# Mutating an antibody Fv against a conjugal transfer protein

Target, a conjugal transfer protein from Eubacteriales: MNTFTVEETNLLSIYKTDDRWEMLADMSAALPFMDGEMRAFTERTMKNLDALTEAEFAALCLEPAEDV

Starting Fv, with VH and VL each numbered sequentially: VH: QVQLQQSGAELARPGASVKLSCKASGYISTNSIIQWLKQRPGQGLEWIGAIKPSSGVTKFTQKFKDKATLTADKSSTTAYMQLSSLASEDSAVYYCARSDEHPNSLEYWGQGTTLTVSS VL: QAVVTQESALTTSPGETVTLTCRSSTGAVTTSNYANWVQEKPDHLFTGLIGGTSNRFPGVPARFSGSLIGDKAALIITGAQTEDEAIYFCALYFIITWVFGGGTKLTVL

Folding the sequences together gives this model.
Amino acid sequence: MNTFTVEETNLLSIYKTDDRWEMLADMSAALPFMDGEMRAFTERTMKNLDALTEAEFAALCLEPAEDV
Amino acid sequence: QVQLQQSGAELARPGASVKLSCKASGYISTNSIIQWLKQRPGQGLEWIGAIKPSSGVTKFTQKFKDKATLTADKSSTTAYMQLSSLASEDSAVYYCARSDEHPNSLEYWGQGTTLTVSS
Amino acid sequence: QAVVTQESALTTSPGETVTLTCRSSTGAVTTSNYANWVQEKPDHLFTGLIGGTSNRFPGVPARFSGSLIGDKAALIITGAQTEDEAIYFCALYFIITWVFGGGTKLTVL
């Protein structure tokens, strides 16, 4: 089980790829367009994503928790 | 064993552009990230940015986002850095280094390309 | 942007143990900074030594080790040799970006 909350999983699903570096790069590029609360949340989520081991990232399930 | 071969020394005039290359010889992962660094005489290394050749996705420092353009062949064997609007402060040795996606290591380095911008 | 600070110069002797340090202006260096140590020898020869704080790259002599000591990353050379005379750069990772220190010139006499 990854350590992400439902909110973090939903955010990560927007940027979902099988490549952590690309996810982080795309999230980083979006930061200037976010308000302060969303930016802070995204930065915390990026830190948690970056901290995963390779095995944890490979096992990550990023299906949205809500209907899309 | 991976080796990174960079293009030869460049001499340019102010206002010109140059395109530097970084070619991998030997096998590298399609998930490799190519990092680009600048070293001015008597100074330390400065990170310019990076490209993932397989996707073309890039990231730059703010200082270099309007100075440098990074590209790569679809084969992912050669990465390029174009420097535009050259000025004297662009005179430096430029390096490429290859890292893997994780653990974010800078294991393999090119030999450097010396750029001289003469007034 | 973070500033990464290293000793400008250190002198040691063959057989001695020497420790090079790497400090971040943003706070304690952690494993999330994936500290890398890179050796520069004459004619712009750069060789990666350590990545991910403590992971020695293949082919790097066992006398080189990396760790966190207090709030800093450290490169430890146990039993320095004359060929270790070089400039050593620390690089710290800040989520897909890198900041390099100014480098430490190690003299082995």

All structures and binding changes here are computed by a model, not measured.

Mutant 1. How do VH A50V and VL I95D affect the starting design? Prediction: affinity is much lower. VH A50 lay against target W21, and VL I95 against target L24 and D50. The mutant cannot be placed reliably, but valine may crowd the tryptophan, and aspartate may repel target D50.

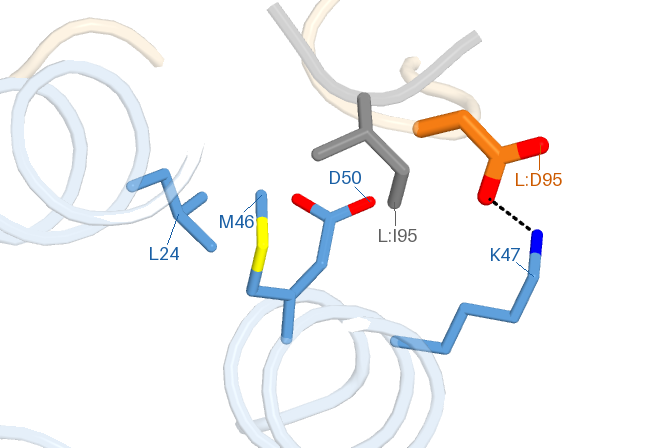
VL I95D near target L24, M46, K47 and D50, with the old side chain gray, the new one orange and target residues blue. Dashes in these pictures mark polar contacts in a single prediction; the text goes by what most predictions agree on, which may be fewer bonds.

Mutant 2. What happens with VH S55I and VH H102G? Prediction: the mutant binds better. VH 55 trades a hydrogen bond to target E22 for packing against D19 and E22. Glycine gives up the histidine's contacts with target R20 and E54, perhaps letting CDR-H3 resettle: VH P103 now meets target W21, and VH E101 no longer sits by the like-charged target D19. VL I95 also reaches target M46. Either mutation could be responsible, and both enter the working design.

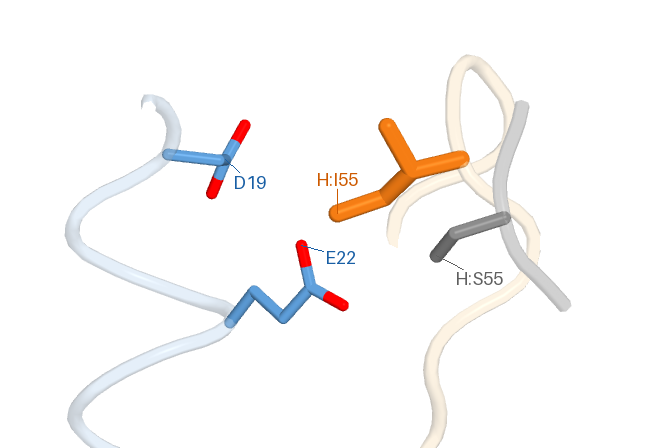
VH S55I beside target D19 and E22.

Mutant 3. What do VH A50D and VL I96K do to the working design? Prediction: it binds far worse. Both original residues touched target W21, and VL I96 also covered target L24 and A25. No dependable pose emerges; burying charges in this nonpolar patch is probably costly.

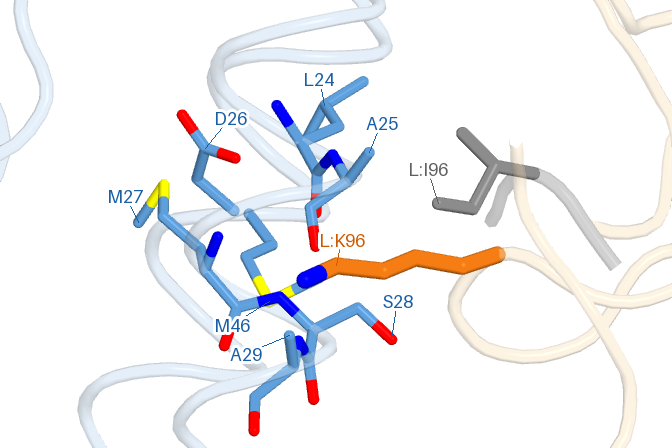
VL I96K, overlaid on the earlier pose, near target L24, A25, S28 and M46.

Mutant 4. How does the pair VH I51T and VH K59R fare? Prediction: affinity is lower. VH 51 loses its faint contact with target W21. Arginine keeps the lysine's hydrogen bond to target S28 but leans on A29 instead of W21. Reduced packing around the tryptophan may explain the drop.

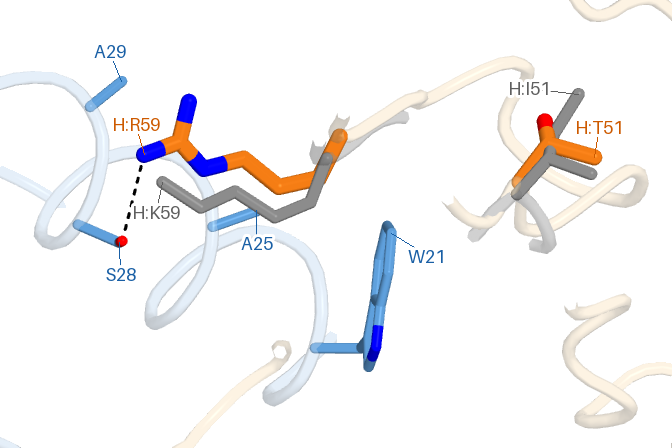
VH K59R and I51T with target W21, A25, S28 and A29.

Mutant 5. What follows from VH I55S with VL S32N? Prediction: binding is worse. Serine regains its hydrogen bond to target E22, and VH K52 adds a salt bridge there, but the isoleucine's packing is gone. VL 32 only grazes the target either way, suggesting that packing at VH 55 is worth more than those polar contacts.

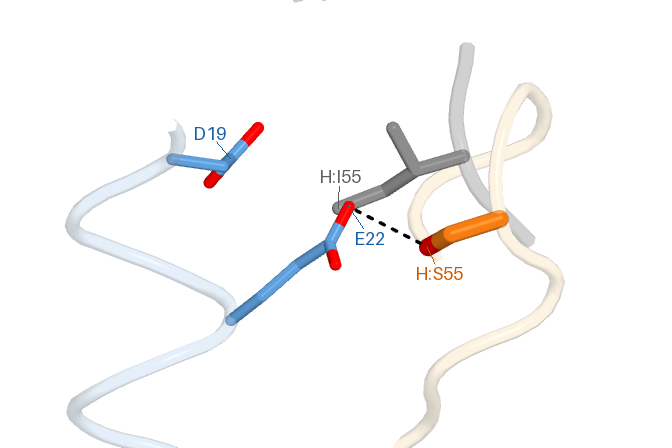
VH I55S beside target D19 and E22.

Mutant 6. What is the effect of VH E101H and VH P103D? Prediction: affinity is higher. The glutamate had no stable contact, whereas histidine hydrogen-bonds to target R20 and D50 and packs against R20 and W21. VH 103 lets go of target W21, while VH N31 gains a hydrogen bond to target E54. Histidine, able to donate and accept hydrogen bonds, plausibly suits this mixed-charge site, though it is not tested alone. Both mutations join the working design.

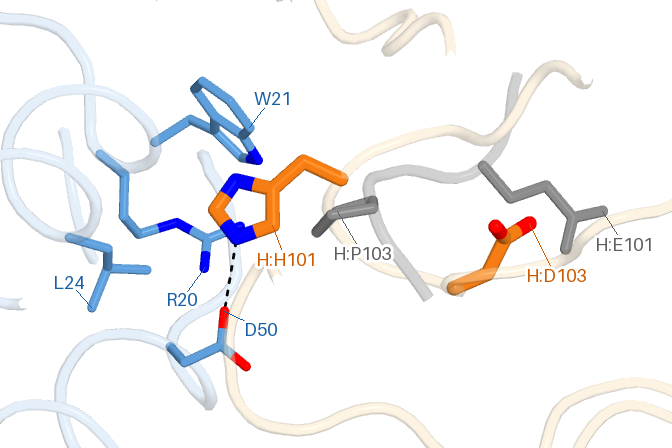
VH E101H and P103D near target R20, W21, L24 and D50, with the old binder overlaid on the new pose.

Mutant 7. How does the working design respond to VH H101A and VL I95K? Prediction: it binds much worse. Alanine cannot make the histidine's hydrogen bonds, and lysine puts a charge where isoleucine lay against target L24, M46, K47 and D50. The pose is too uncertain to show which matters more.

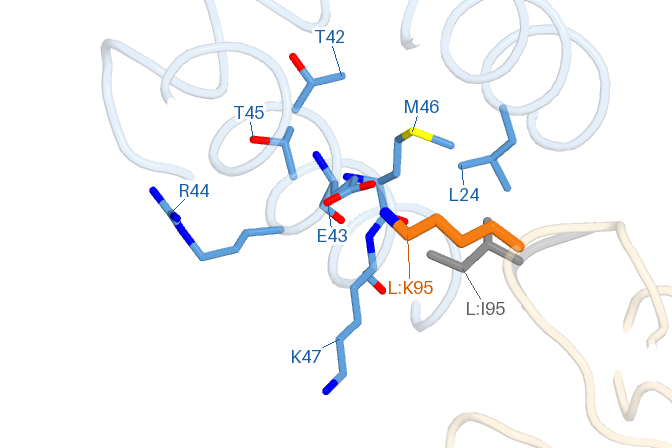
VL I95K, overlaid on the earlier pose, near target L24, E43, M46 and K47.

Mutant 8. What about VH H101E with VL I96L? Prediction: affinity is lower. Leucine touches the same target residues as isoleucine. Glutamate forms a salt bridge with target R20 and a hydrogen bond to the W21 backbone, but loses the bond to D50 and approaches the acidic D19, probably a poor exchange.

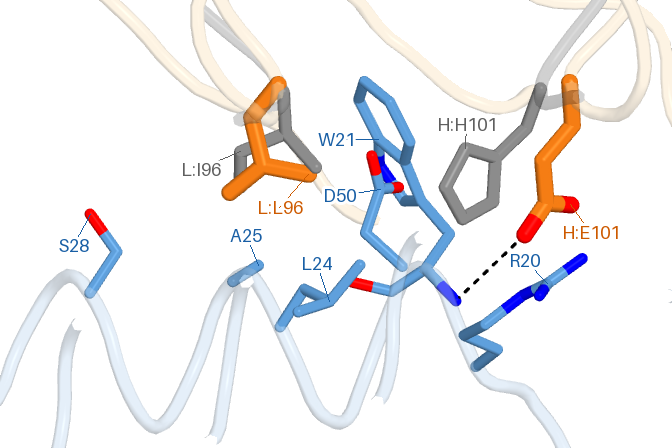
VH H101E and VL I96L with target R20, W21, L24, A25 and D50.

Mutant 9. What do VH I33M and VL I96D bring? Prediction: much lower affinity. Both isoleucines packed against target W21, and the model finds no convincing pose without them. Aspartate seems especially ill-suited to that nonpolar surface, though methionine may contribute.

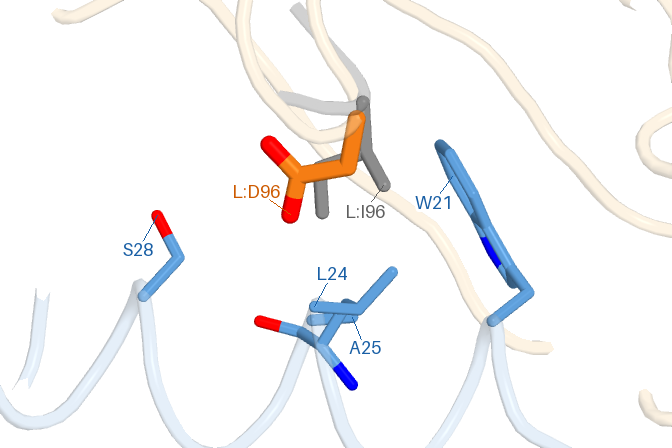
VL I96D near target W21, L24, A25 and S28.

Mutant 10. How do VH A50L and VL I95T change binding? Prediction: the mutant binds far worse. Leucine still touches target W21, but the smaller threonine loses target L24 and K47. VH V57 leaves target W21, and the VH N31 bond to target E54 disappears. Extra bulk at VH 50 and thinner packing at VL 95 may both unsettle the fit.

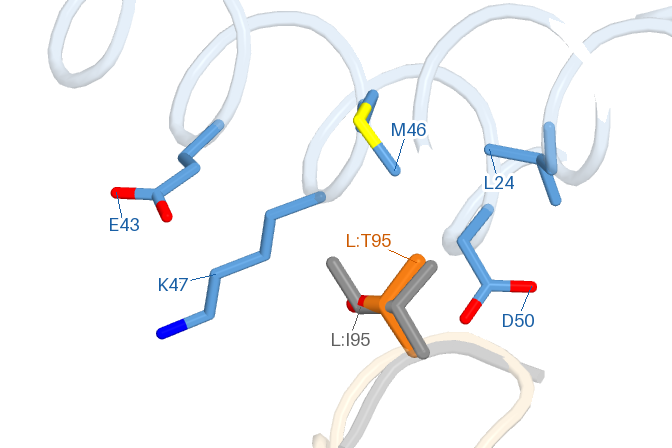
VL I95T with target L24, E43, M46, K47 and D50.

Mutant 11. What results from VH I55Y and VL I96T? Prediction: affinity is far lower. Tyrosine keeps contact with target D19 but loses E22. Threonine still meets target W21, L24 and A25, though with less nonpolar surface. The contacts alone hardly explain so large a drop.

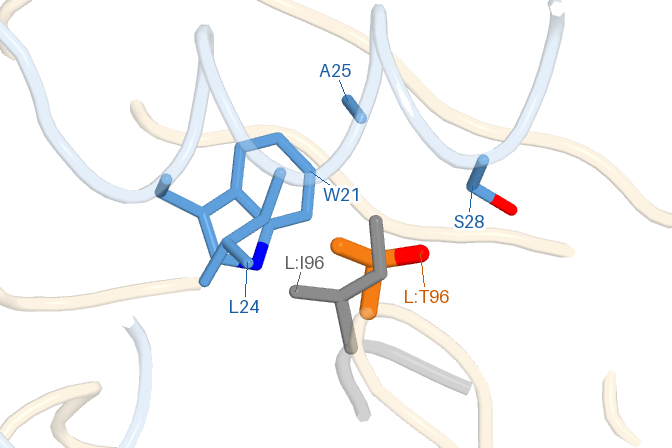
VL I96T with target W21, L24, A25 and S28.

Mutant 12. Where do VH I33F and VL I95H lead? Prediction: to much worse binding. Rings replace the isoleucines that rested on target W21 and on the target L24 and M46 patch. They may not fit there, but no trustworthy pose is available to check.

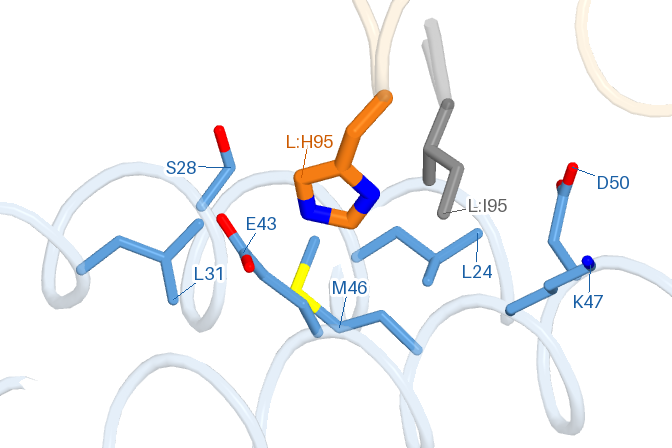
VL I95H, overlaid on the earlier pose, near target L24, M46, K47 and D50.

Mutant 13. How does VH H101D perform with VL I96L? Prediction: affinity is lower. Leucine again preserves the isoleucine's contacts. Aspartate pairs with target R20 but loses the bond to D50 and lies near D19 and E54. As in mutant 8, neighboring acids probably offset the salt bridge.

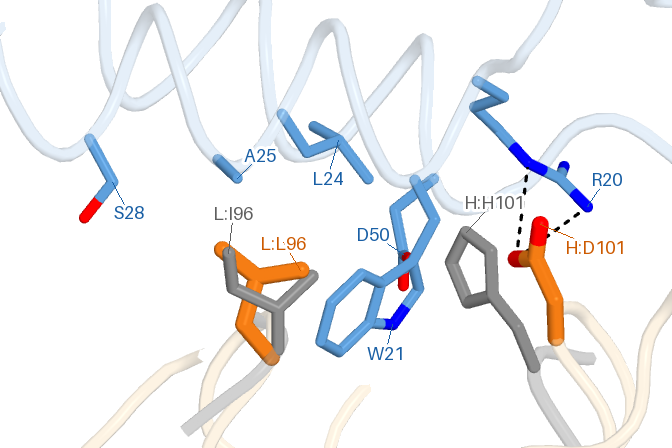
VH H101D and VL I96L with target R20, W21, L24, A25 and D50.

Mutant 14. What if VH H101D comes with VL I96P? Prediction: binding is much worse. Proline leaves target W21, L24 and A25 for S28 and L31. Aspartate stays near target D19 and E54, now without a salt bridge, and VH K59 and VL Y93 lose their hydrogen bonds. Only VL 96 differs from mutant 13, so proline accounts for the additional loss, perhaps by reshaping CDR-L3.

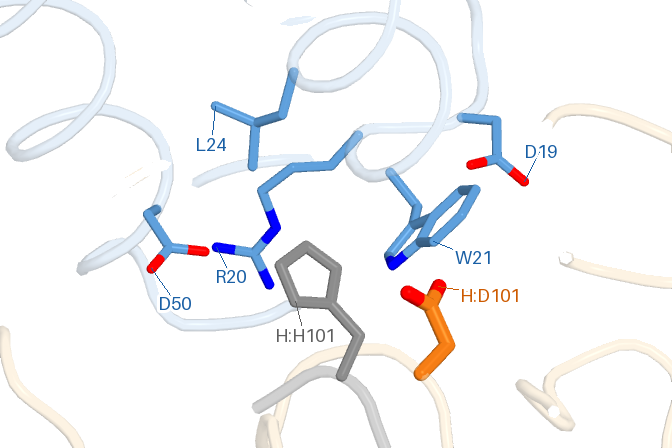
VH H101D near target D19, R20, W21, L24 and D50.

Mutant 15. What is the outcome of VL S32A and VL Y93F? Prediction: affinity is much lower. Alanine packs against target K47, which serine only brushed. Phenylalanine still touches target D50 but lacks the hydroxyl that hydrogen-bonded to it, a likely cause. VH N31 also loses target E54.

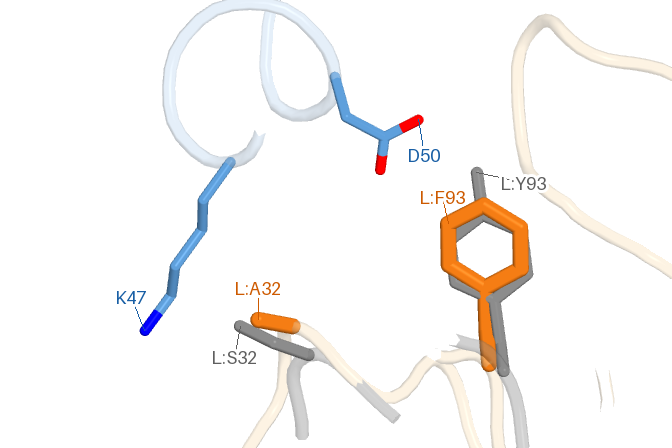
VL Y93F and S32A with target K47 and D50.

Mutant 16. How do VH A50I and VH K59Y compare with the working design? Prediction: the mutant binds far worse. Isoleucine remains against target W21, where it may be too bulky. Tyrosine rests on target S28 and A29 without the lysine's hydrogen bond, and the VH N31 bond to target E54 is lost.

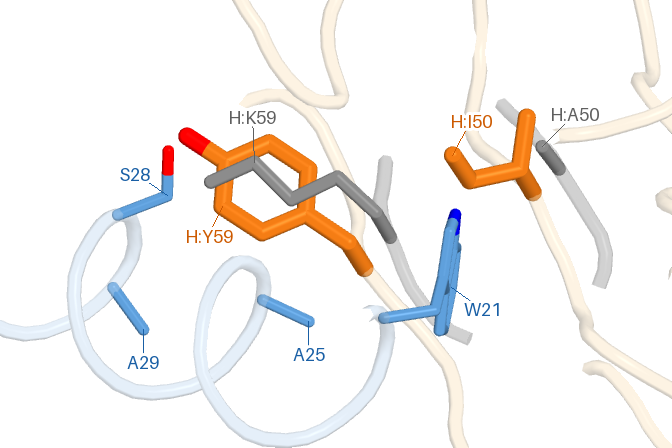
VH K59Y and A50I with target W21, A25, S28 and A29.

Mutant 17. What comes of VH K52R plus VL Y93F? Prediction: affinity is far lower. Arginine retains the lysine's packing and its salt bridge to target D19. However, VL 93 and VH H101 both lose hydrogen bonds to target D50, and VH N31 loses target E54. With mutant 15, this suggests that the tyrosine hydroxyl matters.

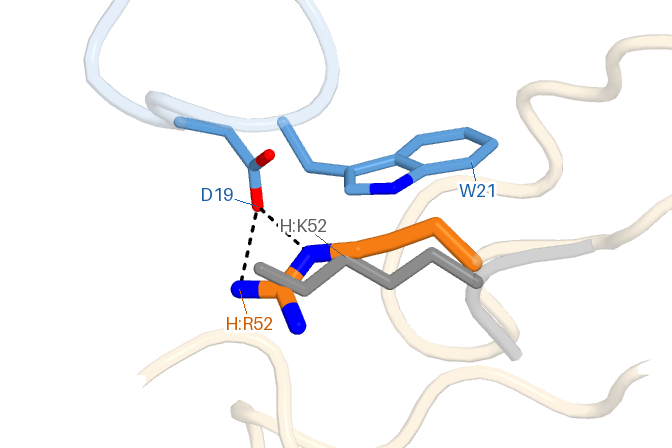
VH K52R with target D19 and W21.

Mutant 18. What do VH K59A and VL I96N do? Prediction: the mutant binds much worse. Alanine touches target W21 but cannot hydrogen-bond to S28. Asparagine hydrogen-bonds to target W21 yet abandons L24 and A25, while VH H101 and N31 lose their bonds to target D50 and E54. The new polar contacts apparently cannot cover these losses.

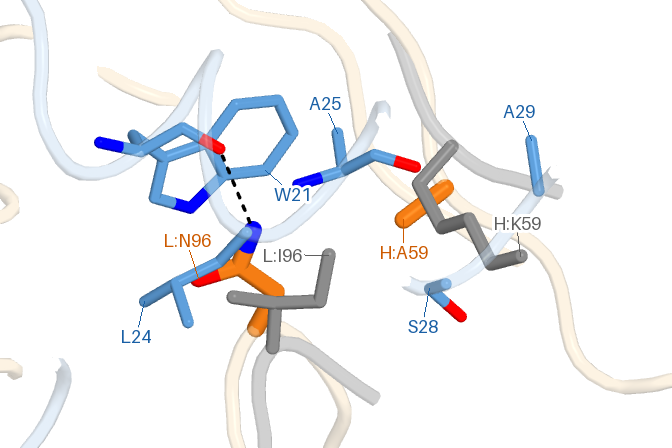
VL I96N and VH K59A with target W21, L24, A25, S28 and A29.

The best design overall is mutant 6, carrying VH S55I, E101H, H102G and P103D. It is predicted to bind far better than the start, with a confidently modelled interface.

Final sequence: VH: QVQLQQSGAELARPGASVKLSCKASGYISTNSIIQWLKQRPGQGLEWIGAIKPSIGVTKFTQKFKDKATLTADKSSTTAYMQLSSLASEDSAVYYCARSDHGDNSLEYWGQGTTLTVSS VL: QAVVTQESALTTSPGETVTLTCRSSTGAVTTSNYANWVQEKPDHLFTGLIGGTSNRFPGVPARFSGSLIGDKAALIITGAQTEDEAIYFCALYFIITWVFGGGTKLTVL

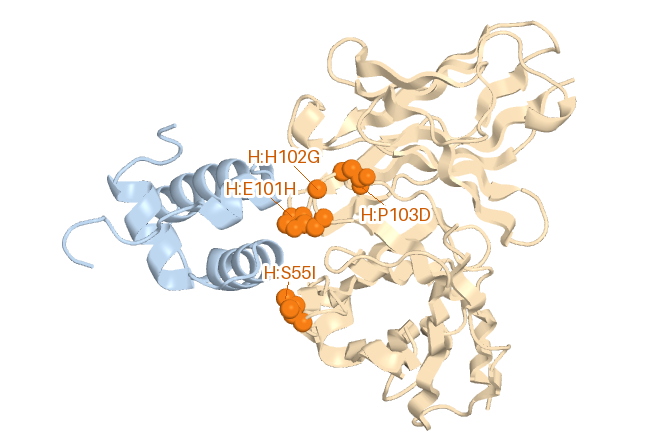
The final complex, with the target pale blue, the binder pale orange and side chains that differ from the start as orange spheres.

What does this target want from a binder? Because mutations came in pairs, single-position preferences are inferences. The predictions favor a snug nonpolar surface around target W21, L24, A25 and M46, supplied by isoleucines at VH 33, VL 95 and VL 96, a small alanine at VH 50 and valine at VH 57. They also favor isoleucine at VH 55, against target D19 and E22.

Around this core, they favor well-placed polar partners: VH K52 for target D19, VH K59 for target S28, VH N31 for target E54, VH H101 for target R20 and D50, and the VL Y93 hydroxyl for target D50.

They disfavor charged or polar residues at VL 95 and 96, proline at VL 96, larger side chains at VH 33 and 50, acids at VH 101 and loss of the hydrogen bonds to target D50.